Student: What is special about the lysine on one strand of this site? The target is the START domain-containing coenzyme Q-binding protein COQ10 from Teratosphaeriaceae, or possibly one domain of it: MAPPHLLEGDAFRDANNTGPRRSHYLENGGVFSIYADTKINAPPKAVYDAILDIEKWKDWNSFVFDVKVTSHPHSHHRALRMEEGTNMIFSVRMTEDDRTTSKEQCTHVGPLRTLADHDPPALTHIRWSLHNAALMAPGFVIKAERTNELEDVGDGTTIYRTWQTFGGMFANSVKKKYEQALKDRFQDWCRDLKAYVEGKQMNA

The starting nanobody, numbered sequentially along its chain, is: DVQLQESGGGLVQAGGSLRLSCAASGSIRRFFSVGWWRQAPGKEREFVARIFIYDIKILADSVKGRFTISIDSAENTLALQMNRLKPEDTAVYYCFAELDNDYWGQGTQVTVSS

This is the structural model for those sequences.
Amino acid sequence: MAPPHLLEGDAFRDANNTGPRRSHYLENGGVFSIYADTKINAPPKAVYDAILDIEKWKDWNSFVFDVKVTSHPHSHHRALRMEEGTNMIFSVRMTEDDRTTSKEQCTHVGPLRTLADHDPPALTHIRWSLHNAALMAPGFVIKAERTNELEDVGDGTTIYRTWQTFGGMFANSVKKKYEQALKDRFQDWCRDLKAYVEGKQMNA
Amino acid sequence: DVQLQESGGGLVQAGGSLRLSCAASGSIRRFFSVGWWRQAPGKEREFVARIFIYDIKILADSVKGRFTISIDSAENTLALQMNRLKPEDTAVYYCFAELDNDYWGQGTQVTVSS
Repeated sequence: MAPPHLLEGDAFRDANNTGPRRSHYLENGGVFSIYADTKINAPPKAVYDAILDIEKWKDWNSFVFDVKVTSHPHSHHRALRMEEGTNMIFSVRMTEDDRTTSKEQCTHVGPLRTLADHDPPALTHIRWSLHNAALMAPGFVIKAERTNELEDVGDGTTIYRTWQTFGGMFANSVKKKYEQALKDRFQDWCRDLKAYVEGKQMNA
Repeated sequence: DVQLQESGGGLVQAGGSLRLSCAASGSIRRFFSVGWWRQAPGKEREFVARIFIYDIKILADSVKGRFTISIDSAENTLALQMNRLKPEDTAVYYCFAELDNDYWGQGTQVTVSS
């Protein structure tokens, strides 16, 4: 039984509701979540590859407008596909005037699941989390995990869902300051990813 | 390459104020976190104040209410406003920036006389 405060079902999929959603690192849902979804008129593999190709994010992504790989499990150099264990620095546009930098680690890259090989629901997950290293400072201040979910619905399209769950000591102050900006940027992310992937499908 | 340069240290009487500044090569906002640590003679370097992602500002318990940390976007500097200074605040204060590595300034001396 899920804790009473965790969003499930229709409430989980309501982008206007910032209540906490469970994530792998934040199983109790933390303090709040930002959620967005979109239908992408492309197969799940196209969406999967676009997310993992972090070198190209600067070409389409207005929210995370640049990524630097700082270490990779199969190479010490960037220009590789995101894999579990990849460490990254994201350049983030919170608003037009508020840019920030996050340190992230890819915590999970699930195998691509399609209805050709799996019973419904055919879901694929990719996750990364804020990699908060504190040098000589008190405890963890903020915890955040991004979950990406791709659903193969069997018609050549993908239902793409994404959410970020925030927890830790300062999660409420982050909510007060950035809740609306994050909602807007997650909508931008979904719009940008959809446009990029659908544009590549038309040219392929 | 990251270069950090502190300024504003000096000698002040107890109860007085000082403002430290840290200039960085490139934009001060490009870092995951920026902050101030201090080290008194014979002691380990200790945390004073930090700004990081989501504009979260953290101050050590010993300085809360007396010190304020901020970024001056126009001057492209990190600042530490230190009010109601005590003799135990005497230390070398180091600017710190975190990105792909940890970067430290050379330090600026703050001396608070009784």

Tutor: That lysine, K103, forms a salt bridge with the binder's E98 and a backbone hydrogen bond with its L99. Nearby, CDR2 lies against the target's hydrophobic V141, I142, F170 and V174. Every structure and binding outcome here is predicted, and none is measured.

Student: With F to Y at position 52 and I to A at 56, is less affinity predicted than for the start?

Tutor: Yes, far less. The binder's F52 and I56 both touch target V141 and I142, and I56 also reaches F170 and V174. The variant has no reliable pose. Alanine may leave that patch uncovered, but the mutations aren't separated.

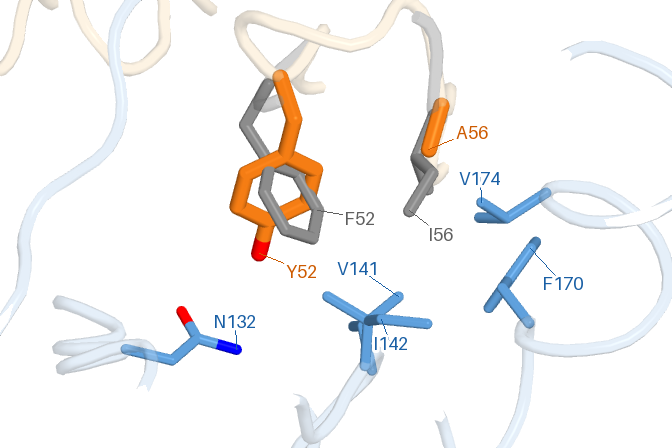
F to Y at 52 and I to A at 56 are overlaid on the earlier pose near V141, I142 and F170, with old side chains gray, new ones orange and target residues blue. These views use one predicted model apiece and draw its polar contacts as dashes; the text follows the consensus of the predictions, so the two can differ.

Student: How do you rate R to I at position 30 with I to N at 53?

Tutor: Most likely strongly negative for predicted affinity. R30 makes a backbone hydrogen bond with target T101, and I53 rests on target S102 and L130. No convincing complex emerges, perhaps because polar asparagine suits L130 poorly.

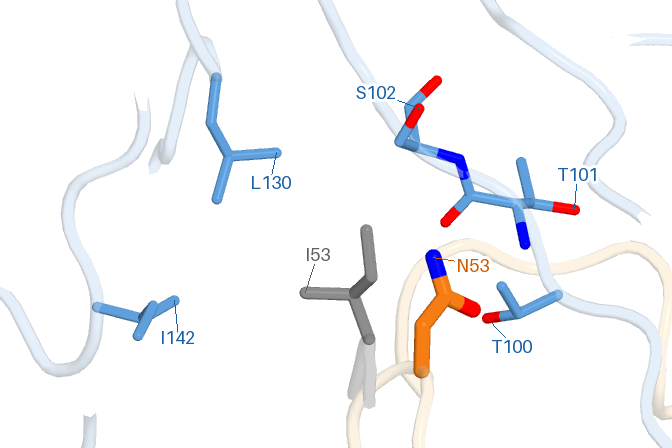
I to N at 53 is overlaid on the earlier pose beside S102 and L130.

Student: Would R to D at position 30 with D to N at 102 bind better or worse?

Tutor: Far worse, as modelled. The binder's D102 has no stable contact to lose, and R30's bond to T101 uses the backbone, so the contacts don't explain why docking becomes uncertain.

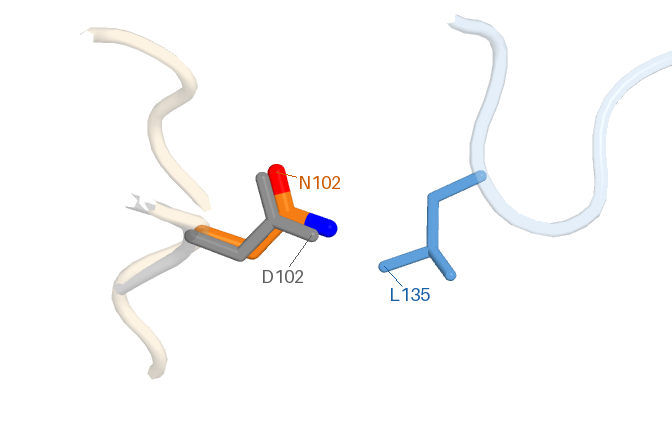
D to N at 102 is overlaid on the earlier pose near L135.

Student: Does R to L at position 50 with I to L at 53 retain less affinity?

Tutor: Yes, much less is expected, and the pose is unreliable. R50 only grazes target A133, whereas I53 sits against S102 and L130. Leucine is equally hydrophobic but branches differently, so shape may matter there.

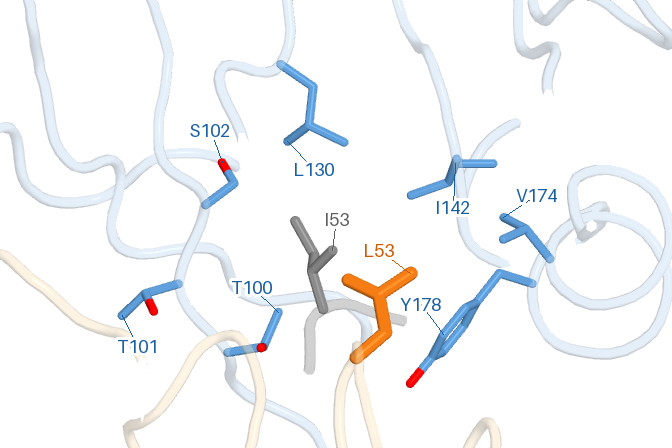
I to L at 53 is shown with S102, L130 and I142.

Student: Positive, negative or null for R to S at position 30 with R to L at 50?

Tutor: Positive, most likely, in the prediction, and this becomes the running best. S30 keeps the backbone bond to T101, while L50 makes no lasting contact, so the contacts don't explain the gain. Since L50 is tolerated here, suspicion for the previous loss falls on leucine at 53.

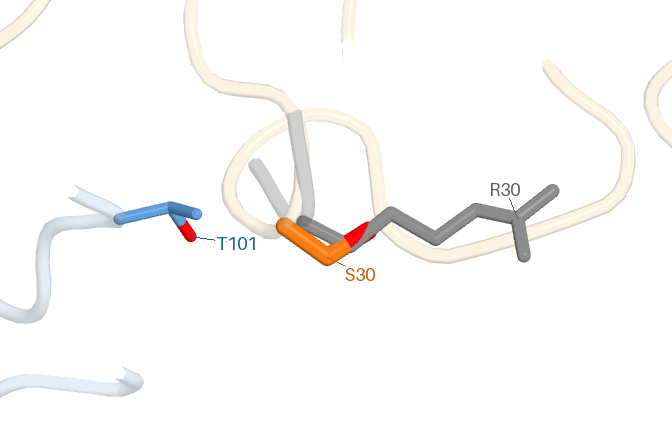
R to S at 30 is shown beside T101.

Student: Is R to Y at position 29 with E to W at 98 better or worse than that?

Tutor: Predicted binding is far worse, with no settled pose. R29 merely brushes target R99 and T101, but E98 pairs with K103. Tryptophan is bulky and uncharged, so losing that salt bridge is a plausible cause.

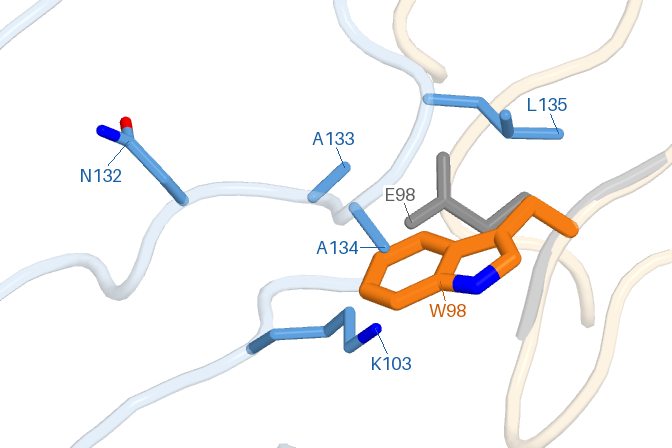
E to W at 98 is overlaid on the earlier pose near K103 and N132.

Student: Is affinity lower with F to P at position 31 and F to G at 52?

Tutor: Yes, the computed drop is large, and no pose is trustworthy. F31 hardly touches T101, while F52 leans on I142. Glycine removes that ring and proline constrains CDR1's backbone; either could be responsible.

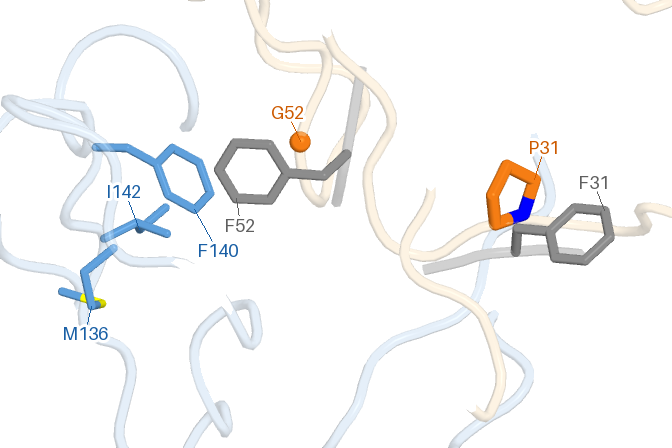
F to G at 52 and F to P at 31 are shown with M136, F140 and I142.

Student: What's your rating for L to I at position 50 with D to N at 100?

Tutor: Probably negative for modelled affinity. Neither residue at 50 holds a steady contact. The binder's D100 has a salt bridge with target K68, whereas N100 only skims T70 and I89, apparently giving up the charge pair for little in return.

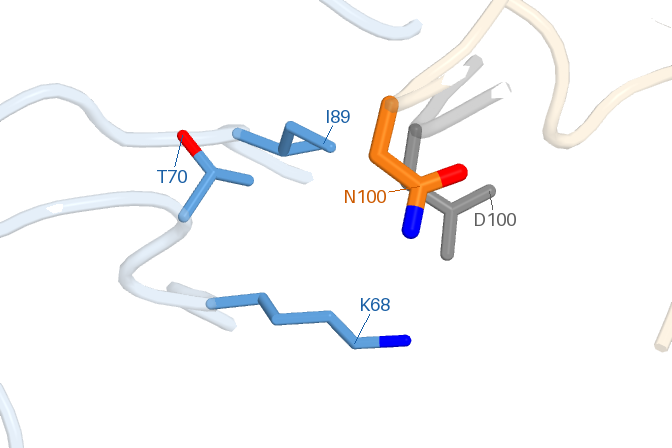
D to N at 100 is shown with K68, T70 and I89.

Student: Would F to Y at position 52 with D to L at 100 bind better or worse?

Tutor: Better, by prediction, and both are carried forward. Where F52 touches I142, Y52 also hydrogen bonds to target N132, including its backbone, and contacts A134, A137 and V141. L100 trades the K68 salt bridge for packing on T70 and I89, a surface suited to leucine. Elsewhere, binder R29 gains a salt bridge with target D98 and a backbone bond to T101, and binder F32 reaches A134. Neither mutation can take sole credit, but tolerating Y52 points to A56 as the first variant's problem.

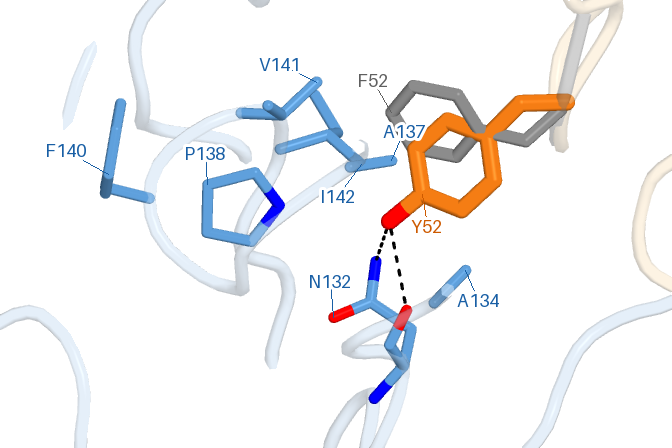
F to Y at 52 is shown among N132, A134, A137, V141 and I142.

Student: Do F to H at position 32 and F to Y at 96 leave less affinity than the running best?

Tutor: No, more is predicted, making this the new running best. H32 keeps the contacts with target S102, K103 and N132 but drops A134, and Y96 lies on target L135 as F96 does. More polar rings may suit these spots, though no new contact accounts for the gain.

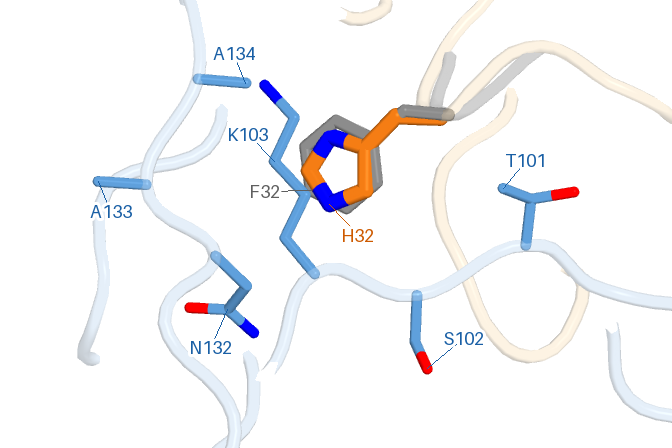
F to H at 32 is shown with S102, K103, N132 and A134.

Student: How would you rate Y to I at position 96 with E to Q at 98?

Tutor: Most likely a large negative for predicted affinity. Position 96 shifts from L135 to M136, and Q98 loses the K103 salt bridge, only grazing M136. Binder I58 also leaves A137. Glutamine is glutamate's size, which suggests charge matters, although the lost ring may contribute.

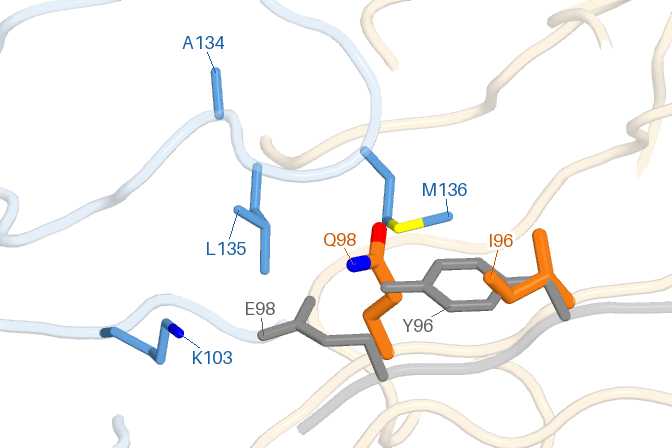
E to Q at 98 and Y to I at 96 are shown with K103, L135 and M136.

Student: Better or worse for I to N at position 53 with D to V at 55?

Tutor: Much worse, as computed, without a dependable pose. I53 now nestles against S102, L130, N132 and I142, while D55 touches target Y178 and forms a salt bridge with K177. The pair puts a polar group against hydrophobic residues and removes a matched charge; both could hurt.

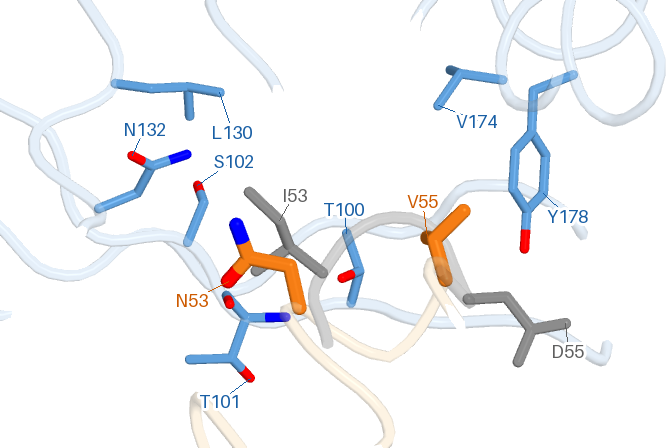
I to N at 53 and D to V at 55 are overlaid on the earlier pose near L130, N132 and Y178.

Student: Does L to V at position 50 with E to W at 98 hold less affinity?

Tutor: Yes, far less is predicted, and the placement is uncertain. L50 only lightly touches L135, M136 and A137, so the likelier cause is again losing E98's pairing with K103.

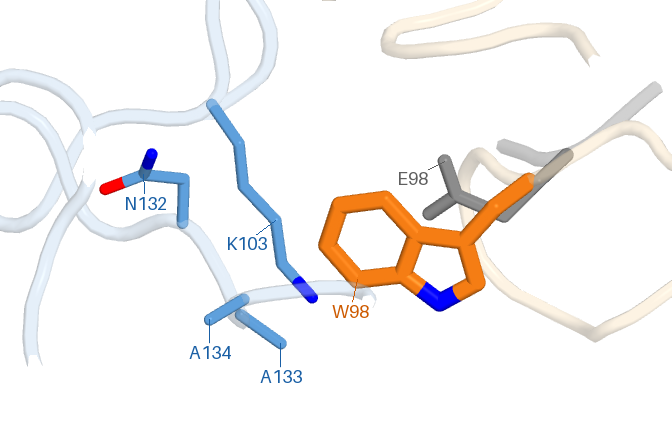
E to W at 98 is shown beside K103, N132 and A134.

Student: Positive, negative or null for S to T at position 30 with L to F at 100?

Tutor: Strongly negative for expected affinity, most likely. T30 makes a backbone bond to T101, which S30 now just brushes, and F100 sits on T70 and I89 like leucine. H32 gains bonds to the backbone of T101 and K103. However, R29 loses its links to D98 and T101, and Y52 its bond to N132's backbone. The larger side chains may nudge the loops out of their better fit.

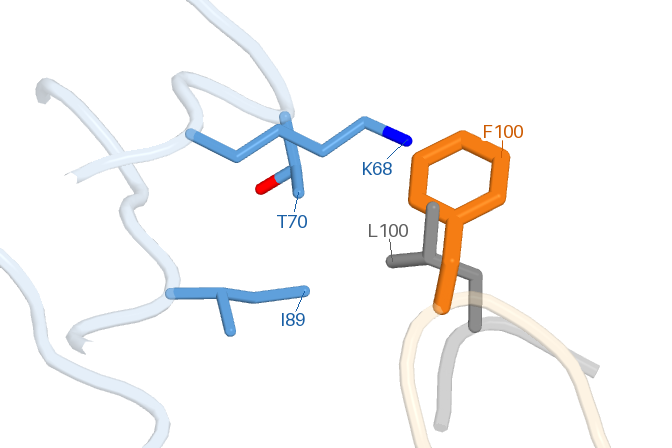
L to F at 100 is shown with K68, T70 and I89.

Student: Would I to E at position 53 with Y to D at 54 bind better or worse?

Tutor: Far worse in the prediction, with no credible pose. I53 covers L130 and I142, while Y54 packs among target M94, T100, F166, V174 and Y178 and makes a backbone bond with T100. Burying acids in these largely hydrophobic surroundings is probably costly.

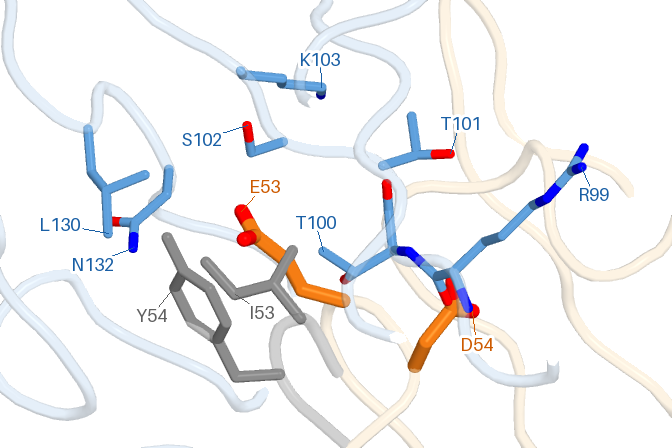
I to E at 53 and Y to D at 54 are overlaid on the earlier pose near T100, S102 and L130.

Student: Which design is best overall?

Tutor: The one carrying S30, H32, L50, Y52, Y96 and L100. It is predicted to bind far better than the start, with a confidently modelled interface: DVQLQESGGGLVQAGGSLRLSCAASGSIRSFHSVGWWRQAPGKEREFVALIYIYDIKILADSVKGRFTISIDSAENTLALQMNRLKPEDTAVYYCYAELLNDYWGQGTQVTVSS

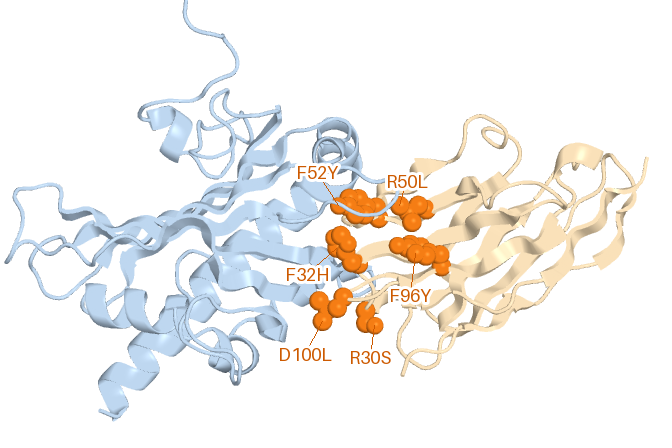
The final complex shows the target in pale blue, the binder in pale orange and the side chains that differ from the start as orange spheres.

Student: What does this target want from a binder?

Tutor: The predictions favor a hydrophobic CDR2 core: I53 against the target's L130 and I142, Y54 among M94, F166 and Y178, and I56 over V141, F170 and V174. Tyrosine at 52 adds hydrogen bonds to N132. Around that core they favor matched charges, with binder E98 facing K103, D55 facing K177 and R29 facing D98. Leucines at 99 and 100 cover I89, histidine at 32 lies by S102 and K103, and binder W37, F47 and Y96 cover the loop bearing L135 and M136.

The mutations all come in pairs, so individual blame remains an inference. Still, the predictions argue against replacing I53, even with leucine, shrinking 52 or 56, putting an acid at 54, or removing the charge at 55 or 98.